Mutating an antibody Fv against ribosomal protein uL29

The target is large ribosomal subunit protein uL29 from Planctomycetota, possibly one domain of it: MKAAEAHKMTDEEITVELRRLSRRLFDLRTQAVTEKIEDVSQFSKIRRDIARLKTERRARQLREARA

The starting binder, numbered sequentially along each of its VH and VL chains: VH: EVQLVQSGAEVKKPGSSVKVSCKASGYIFTDDEMHWVRQAPGQGLEWIGYIMPEIGLTKYAQKFQGRVTLTSDKSTSTAYMELSSLRSEDTAVYYCARLDGRSYSMDVWGQGTTVTVSS VL: DIQMTQSPSSLSASVGDRVTITCRASEHVDDLLSWYQQKPGKVPKLLIYNADKLEEGVPSRFSGSGSGTDFTLTISSLQPEDVATYYCQHRYNDPFTFGQGTRLEIK

In silico complex, binder last:
Amino acid sequence: MKAAEAHKMTDEEITVELRRLSRRLFDLRTQAVTEKIEDVSQFSKIRRDIARLKTERRARQLREARA
Amino acid sequence: EVQLVQSGAEVKKPGSSVKVSCKASGYIFTDDEMHWVRQAPGQGLEWIGYIMPEIGLTKYAQKFQGRVTLTSDKSTSTAYMELSSLRSEDTAVYYCARLDGRSYSMDVWGQGTTVTVSS
Amino acid sequence: DIQMTQSPSSLSASVGDRVTITCRASEHVDDLLSWYQQKPGKVPKLLIYNADKLEEGVPSRFSGSGSGTDFTLTISSLQPEDVATYYCQHRYNDPFTFGQGTRLEIK
């Protein structure tokens, strides 16, 4: 997920997507413990996508505090 | 205020183990990862590994695999690093640092714990 | 593992100078690069995240740029309190390796 993609999302879409990605991360952790996942790129990608959305949400919160 | 307070300095003999604590306050401990970084005297920063307290996942740099164990206690908001089979080259300052999910960076660092390994 | 190489390893500059420090990743890391400042005797402090985002409370004379493999930290007008060692770090995948550091001194 690129910064431009996150910029276009509504506040509600960001909230929903963060919940979805957090659930995916938890599920992948369960797979890594029980089934031994060799491709860690999914795990890293989800962590990066969560971070991108949290960055955008914080930027919006700071803009709102200034208004 | 977010704070990470580490346990005090340690002097150890080669072959022994050390366990450093890092008590977190001012944020929800399980929301963020806890990373560990060391710095030998006059040297740069070296990443050791992390723990995700919410799900119990740990990852270690290959160099430390087999000698380091990262744990946490949610009830006390405390992370621990144990390093075994200590050698003189393990002499360093050991830091805990929170990886903030928003910046995806180590935005808060503990004060550091000096571990000296000498014969 | 992704290796991070900083240039230069050390430099001296005068107050008021424009200072640039570079960081090169051995593999593509998108914009997932942070810069840290460590003043003598102090713990590291986050300056820049996601290559060009200024952390709250950091002076505006600091800026970052780059993406992919080549990144730059710039101090537009060097101040005496900027004496420190500067580190880059990627957070693209595990392990989250640091650059070797750049020591900045005042002439």
């Amino acid at each position: 997920m690129k910064a431009a993609e996150a910029h276009k999302m509504t506040d509600e879409e960001i909230t929903v997507e963060l919940r979805r990605l957090s659930r995916r991360l938890f599920d992948l952790r369960t797979q890594a413990v029980t089934e031994k996942i060799e491709d860690v790129s999914q795990f890293s990608k989800i962590r990066r996508d969560i971070a991108r959305l949290k960055t955008e949400r914080r930027a919006r919160q700071l803009r709102e505090a200034r208004a | 205020e977010v704070q990470l307070v580490q346990s005090g300095a340690e002097v150890k003999k080669p072959g022994s183990s050390v366990k450093v604590s890092c008590k977190a306050s001012g944020y929800i401990f399980t929301d963020d990862e806890m990373h560990w970084v060391r710095q030998a005297p006059g040297q740069g920063l070296e990443w050791i590994g992390y723990i995700m307290p919410e799900i119990g996942l740990t990852k270690y740099a290959q160099k430390f695999q087999g000698r380091v164990t990262l744990t946490s206690d949610k009830s006390t908001s405390t992370a621990y690093m144990e390093l075994s089979s200590l050698r003189s080259e393990d002499t360093a300052v050991y830091y805990c640092a929170r990886l903030d999910g928003r910046s995806y960076s180590m935005d808060v660092w503990g004060q550091g714990t000096t571990v000296t390994v000498s014969s | 593992d992704i290796q991070m190489t900083q240039s230069p390893s050390s430099l001296s500059a005068s107050v008021g100078d424009r200072v640039t420090i570079t960081c090169r990743a051995s593999e593509h890391v998108d914009d997932l690069l942070s810069w840290y400042q460590q003043k003598p005797g102090k713990v590291p402090k986050l300056l820049i995240y996601n290559a060009d985002k200024l952390e709250e409370g950091v002076p505006s004379r600091f800026s970052g740029s780059g993406s992919g493999t080549d990144f730059t930290l710039t101090i537009s007008s060097l101040q005496p309190e900027d004496v420190a060692t500067y580190y880059c770090q990627h957070r693209y995948n595990d392990p989250f390796t640091f650059g070797q550091g750049t020591r900045l001194e005042i002439k």

Every structure and outcome here comes from computed predictions, not from measurements.

1. Q: Is VL Asn50 to His expected to increase the binder's affinity for the target? A: No, a decrease is expected. Asn50, in CDR-L2, only grazes target Arg52 and Thr55. With His there, the binder cannot be placed on the target with confidence. The larger ring may fit poorly, but such faint contacts offer little explanation.

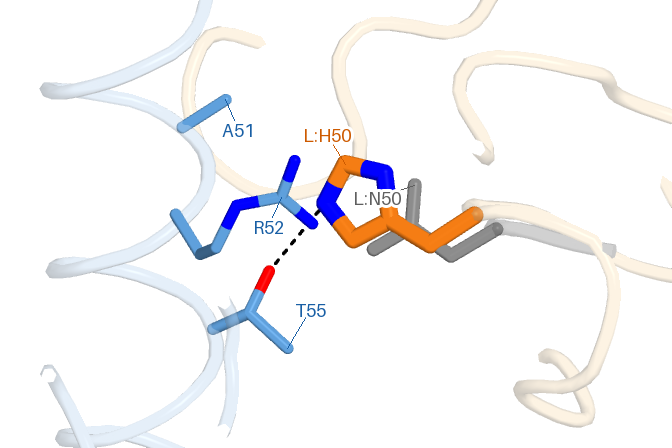
VL Asn50 to His, with the old side chain in gray, the new one in orange, and target Ala51, Arg52 and Thr55 in blue. These views use one predicted model apiece and draw its polar contacts as dashes; some don't hold up in repeat predictions, and the text doesn't count them.

2. Q: Tighter or looser binding after VH Met52 to Leu? A: Looser, by prediction. Met52, in CDR-H2, rests against target Leu25, and the Leu variant has no reliable bound structure. Both side chains are hydrophobic, so shape may be the issue: branched Leu lacks the reach and flexibility of Met.

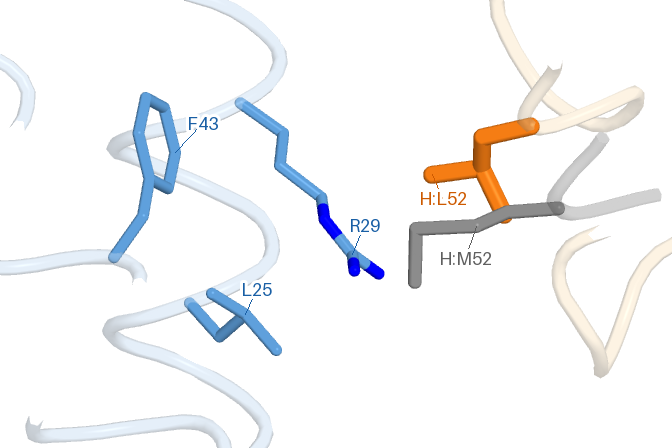
VH Met52 to Leu, shown with target Leu25, Arg29 and Phe43.

3. Q: What would you expect VH His35 to Asn to do to binding strength, if anything? A: Probably weaken it, the prediction says. His35, in CDR-H1, makes only marginal contact with target Arg47, yet the variant's placement is uncertain. That contact hardly explains the loss, though His may help support neighboring binder residues.

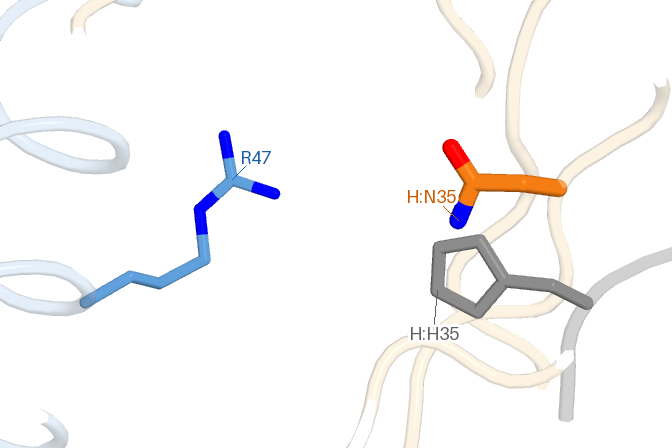
VH His35 to Asn, shown with target Arg47.

4. Q: I need a binder at least as good as the parent sequence. Does VH Ser103 to His clear that bar? A: No, it is predicted to fall short. Ser103, in CDR-H3, just brushes target Thr55, and no convincing complex emerges with His. There may be too little room for a ring at this point in the loop.

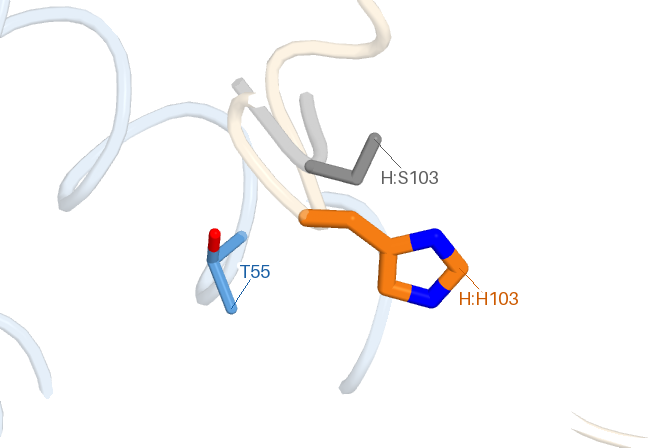
VH Ser103 to His, shown with target Thr55.

5. Q: Say we introduce VH Tyr104 to Val, VL Arg91 to Leu and VL Asn93 to Asp. Gain, loss, or no real change in binding? A: A predicted loss. Tyr104, in CDR-H3, lies against target Arg47, Arg48 and Ala51, while the two CDR-L3 residues skim target Arg48 and Ser44, respectively. The variant has no dependable pose. Losing the broad aromatic surface is a plausible cause, but the three mutations cannot be judged separately.

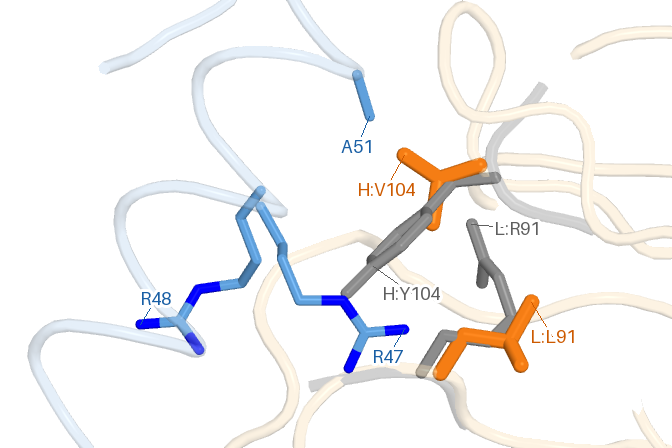
VH Tyr104 to Val and VL Arg91 to Leu, overlaid on the parent's pose with target Arg47, Arg48 and Ala51.

6. Q: Is VL Tyr92 to Glu expected to increase affinity? A: No, a decrease is expected. Tyr92, in CDR-L3, leans on target Arg48 and forms a backbone hydrogen bond with it. Glu might seem a natural partner for Arg, but the binding mode becomes uncertain. The ring's packing seems to be worth more here than an opposite charge.

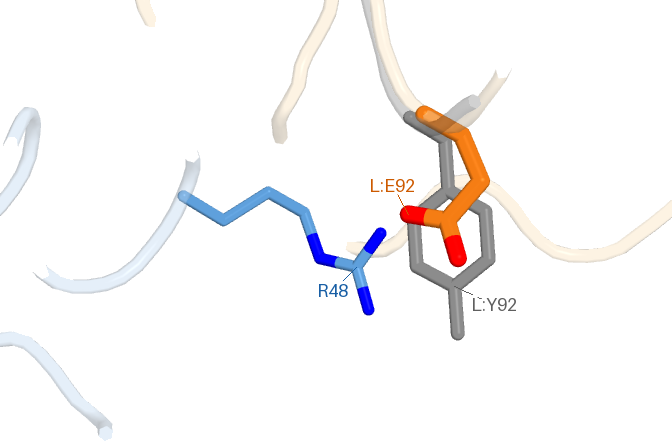
VL Tyr92 to Glu, overlaid on the parent's pose with target Arg48.

7. Q: Tighter or looser after VH Tyr50 to Arg, VH Gly101 to Phe and VL Asp94 to His? A: Looser, as modelled. In the parent sequence, target Arg47 receives packing and a hydrogen bond from Tyr50 in CDR-H2, plus a salt bridge from Asp94 in CDR-L3. Gly101, in CDR-H3, lightly touches target Ala51 and Lys54. The variant yields no trustworthy complex. Adding positive charge and removing an acid beside Arg47 looks unfavorable, though the bulky Phe could also contribute.

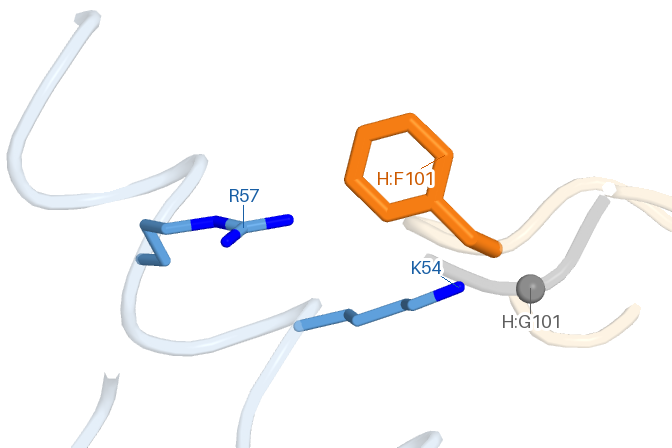
VH Gly101 to Phe, overlaid on the parent's pose with target Lys54 and Arg57.

8. Q: What should we expect VH Glu33 to Met to do to binding? A: It is expected to weaken it. Glu33, in CDR-H1, forms a salt bridge with target Arg47. Met has similar length but no charge, and the binder no longer settles into a clear position, which suggests that the charge pairing matters.

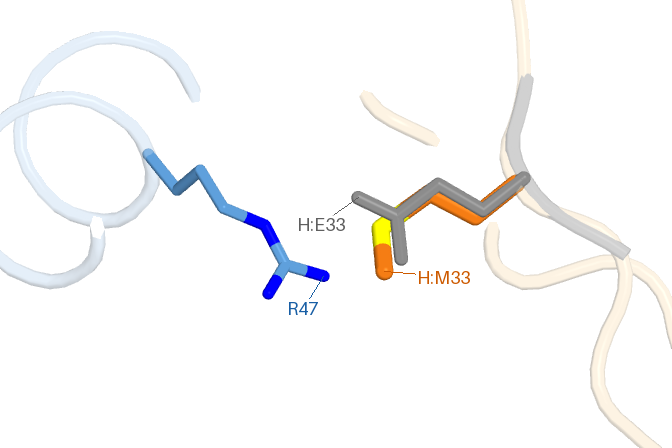
VH Glu33 to Met, overlaid on the parent's pose with target Arg47.

9. Q: Does VH Arg102 to Ser give a binder at least as good as the parent sequence? A: Yes, and it is predicted to surpass it by far. Arg102, in CDR-H3, makes a backbone hydrogen bond to target Thr55 and presses against target Arg58, bringing like charges together. Ser keeps both contacts without the charge, so relief of repulsion is the likely explanation. VH Met52 also gains packing against target Arg47. This design becomes the parent sequence.

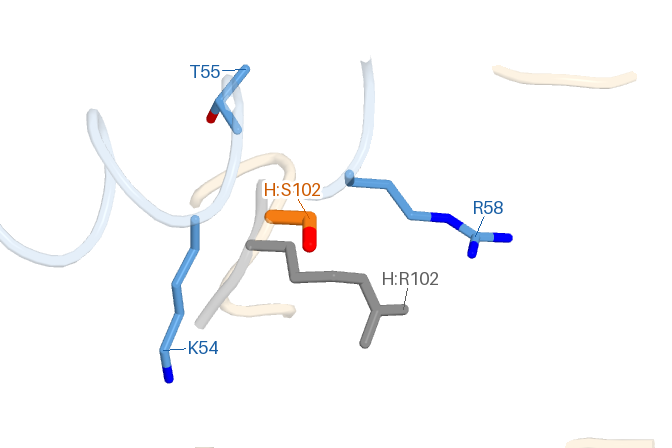
VH Arg102 to Ser, shown with target Lys54, Thr55 and Arg58.

10. Q: Say we combine VH Ser102 to Gly, VL Tyr92 to Arg and VL Asp94 to Thr. Gain, loss, or no real change? A: A large predicted loss. The design gives up the acid paired with target Arg47, replaces the ring on target Arg48 with a like charge, and removes the side chain near target Arg58. No credible pose results, and any of the three mutations could be responsible.

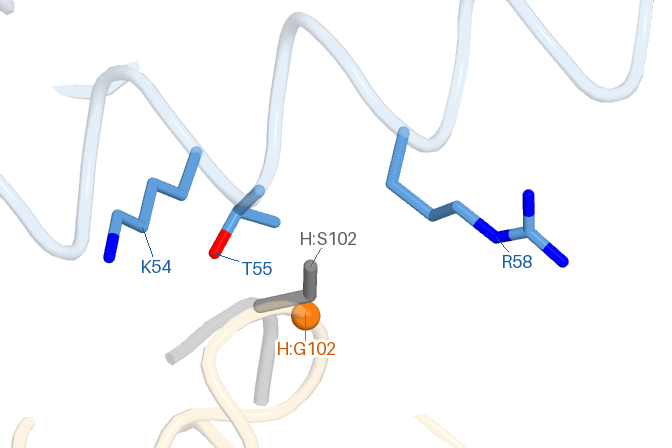
VH Ser102 to Gly, overlaid on the parent's pose with target Lys54, Thr55 and Arg58.

11. Q: Is VL Leu32 to Phe expected to increase affinity? A: Yes, an increase is expected. Leu32, in CDR-L1, sits against target Arg48, while Phe keeps that contact and also reaches target Arg52. An aromatic face suits arginine's flat, charged end, which may explain the benefit of the wider contact. Phe32 joins the parent sequence.

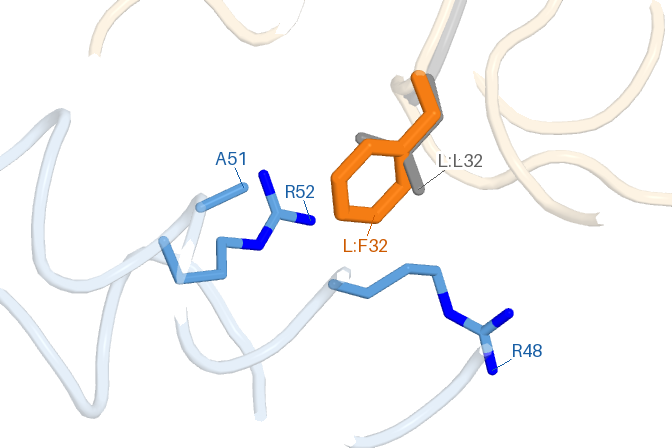
VL Leu32 to Phe, shown with target Arg48, Ala51 and Arg52.

12. Q: Tighter or looser after VL Tyr49 to Glu? A: Much looser, by prediction. This framework Tyr has only a glancing contact with target Thr55, and Glu makes no consistent contact at all. So small a difference does not explain so large a drop. The ring may instead help hold the nearby binding loops in shape.

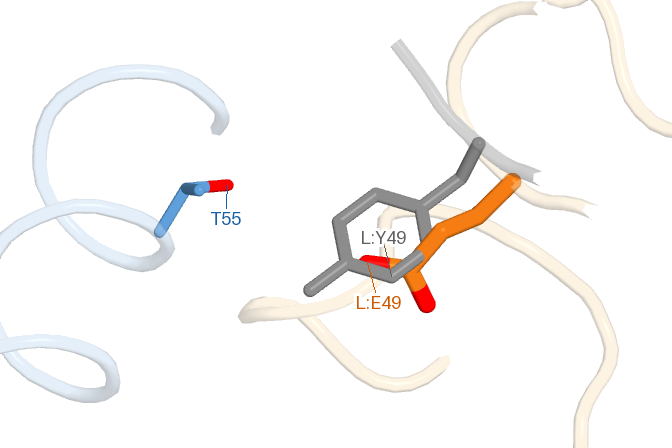
VL Tyr49 to Glu, shown with target Thr55.

13. Q: What would you expect VL Asn93 to Val to do to binding, if anything? A: Probably nothing, as the prediction is about the same. Asn93, in CDR-L3, grazes target Ser44 and Arg48. Val fits more closely against Ser44, but that brings no evident benefit, and the parent sequence keeps Asn.

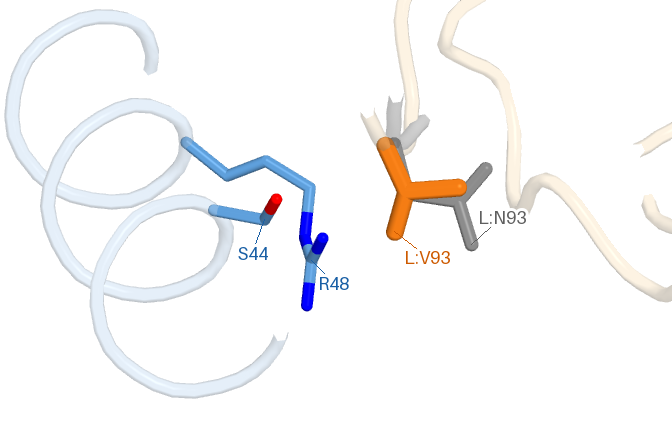
VL Asn93 to Val, shown with target Ser44 and Arg48.

14. Q: The bar is still the parent sequence. Does VL Asp31 to Tyr clear it? A: No, its predicted binding falls short. Asp31, in CDR-L1, forms a salt bridge with target Arg52, whereas Tyr merely brushes that residue and target Ala3. A ring helps at neighboring VL position 32, but here it apparently cannot replace the charge pair.

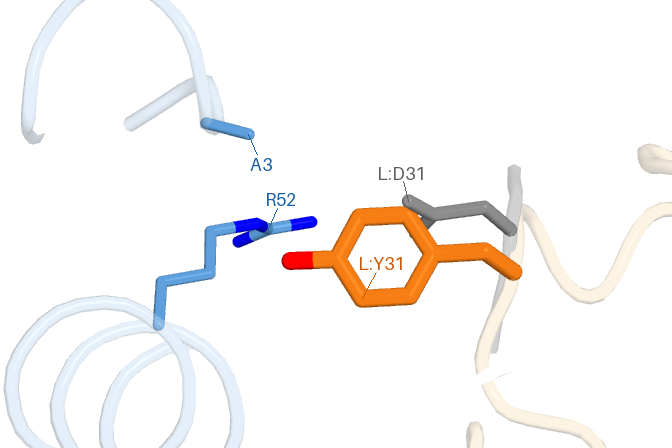
VL Asp31 to Tyr, shown with target Ala3 and Arg52.

15. Q: Say we put VH Tyr50 to Gln into the binder. Gain, loss, or no real change? A: No real change is predicted. Tyr50 both hydrogen-bonds to target Arg47 and lies against it, and Gln retains only the hydrogen bond. The ring therefore seems dispensable, at least with a neutral polar replacement. Tyr stays in the parent sequence.

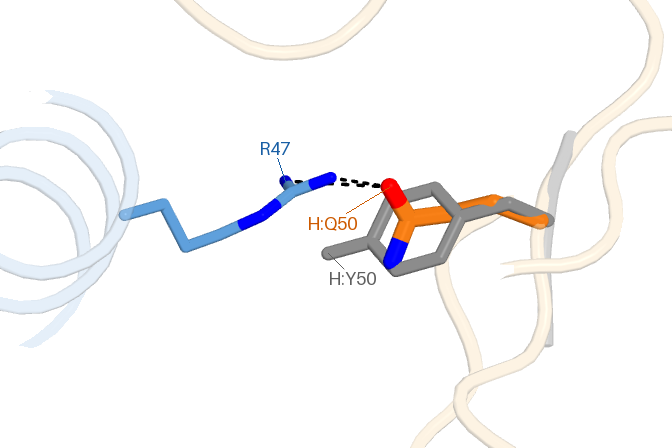
VH Tyr50 to Gln, shown with target Arg47.

16. Q: Are VH Leu57 to Gln, VH Ser102 to Pro and VL Phe96 to Trp together expected to increase affinity? A: Yes, an increase is expected. Gln57, in CDR-H2, contacts target Arg29 and Phe43 as Leu does, and Trp96, in CDR-L3, only skims target Arg47, like Phe. Pro102 preserves the backbone hydrogen bond to target Thr55 and the packing against Arg58, and adds packing against Lys54. Elsewhere, VH Ile55 gains contact with target Leu25, VH Gly56 a backbone hydrogen bond to target Arg29, and VH Asp100 a salt bridge with target Arg58, while VH Tyr50 loses its hydrogen bond to target Arg47. Pro may steady CDR-H3, but no single mutation can take the credit. All three enter the parent sequence.

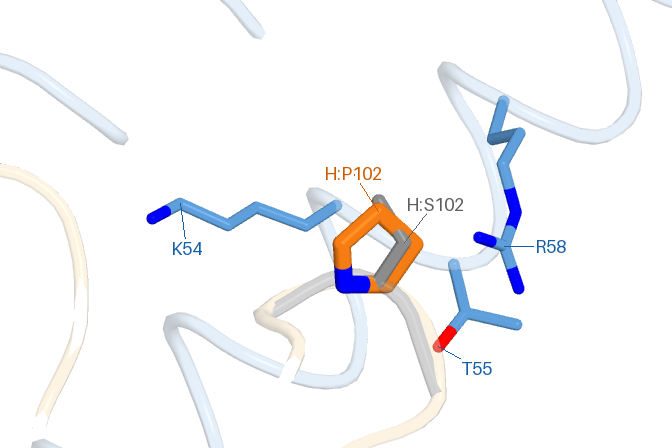
VH Ser102 to Pro, shown with target Lys54, Thr55 and Arg58.

17. Q: Tighter or looser after VH Pro102 to Thr, VL Asp31 to Glu and VL Asn50 to Asp? A: Far looser, as modelled, and the binder sits differently. Thr102 trades Pro's contacts with target Lys54, Thr55 and Arg58 for faint ones with Arg47 and Ala51. Glu31 lacks the salt bridge to target Arg52 and just grazes Val40 and Ser44. VL position 50 moves from the edge of target Thr55 to a salt bridge with Arg47. That new pair apparently cannot offset the losses, and which mutation drives the shift is unclear.

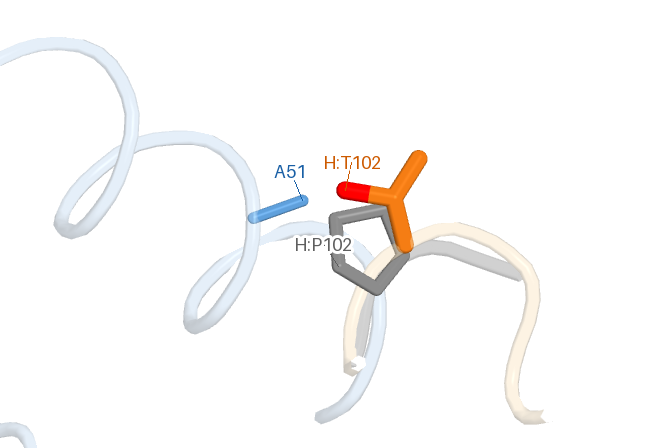
VH Pro102 to Thr, with the parent binder overlaid on the new pose beside target Ala51.

18. Q: What would you expect VL Arg91 to Ser to do to binding? A: Weaken it greatly, according to the prediction. Arg91, in CDR-L3, scarcely reaches target Arg48. Ser has no lasting target contact, and the binder adopts another pose. Direct contacts do not account for this, so Arg91 may have a structural role within the antibody.

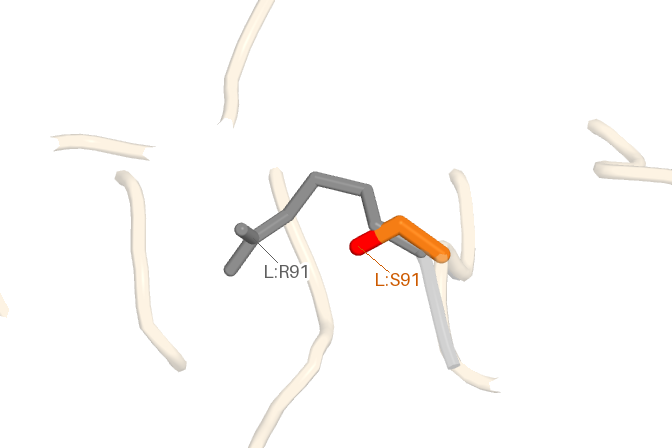
VL Arg91 to Ser, with the parent binder overlaid on the new pose and no target residue close enough to draw.

The best overall is design 16, with this sequence: VH: EVQLVQSGAEVKKPGSSVKVSCKASGYIFTDDEMHWVRQAPGQGLEWIGYIMPEIGQTKYAQKFQGRVTLTSDKSTSTAYMELSSLRSEDTAVYYCARLDGPSYSMDVWGQGTTVTVSS VL: DIQMTQSPSSLSASVGDRVTITCRASEHVDDFLSWYQQKPGKVPKLLIYNADKLEEGVPSRFSGSGSGTDFTLTISSLQPEDVATYYCQHRYNDPWTFGQGTRLEIK

It differs from the start by VH Leu57 to Gln, VH Arg102 to Pro (by way of Ser), VL Leu32 to Phe and VL Phe96 to Trp. It is predicted to bind far better than the starting design, and its interface is modelled with confidence.

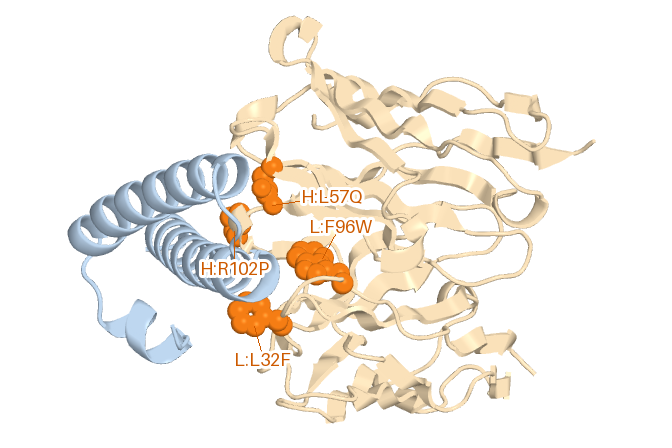
The whole final complex, with the target in pale blue, the binder in pale orange and the side chains that differ from the start as orange spheres.

On this helical, arginine-rich surface, the predictions favor well-placed acids alongside aromatic rings. VH Glu33 and VL Asp94 pair with target Arg47, VL Asp31 with target Arg52, VH Asp100 with target Arg58, and VL Asp30 with target Lys2. Single mutations support keeping VH Glu33 and VL Asp31 in particular. The rings of VH Tyr104, VL Tyr92 and VL Phe32 gather around target Arg48, with the most direct evidence for the two on VL.

At VH position 102, the predictions favor an uncharged residue that preserves the backbone hydrogen bond to target Thr55: Ser on its own, or Pro with its companion mutations. In CDR-H2, hydrophobic Ile55, the backbone of Gly56 and polar Gln57 together cover target Leu25, Phe26, Arg29 and Phe43. Met is preferred to Leu at VH position 52, while VH position 50 tolerates Gln and VL position 93 tolerates Val.

The predictions argue against a positive charge beside target Arg58, against breaking the existing salt bridges, and against replacing VL Tyr49 or Tyr92 with Glu simply because the target is basic. They also favor keeping VH His35, VH Ser103, VL Asn50 and VL Arg91, where the substitutions tried lower predicted binding even though these residues hardly meet the target.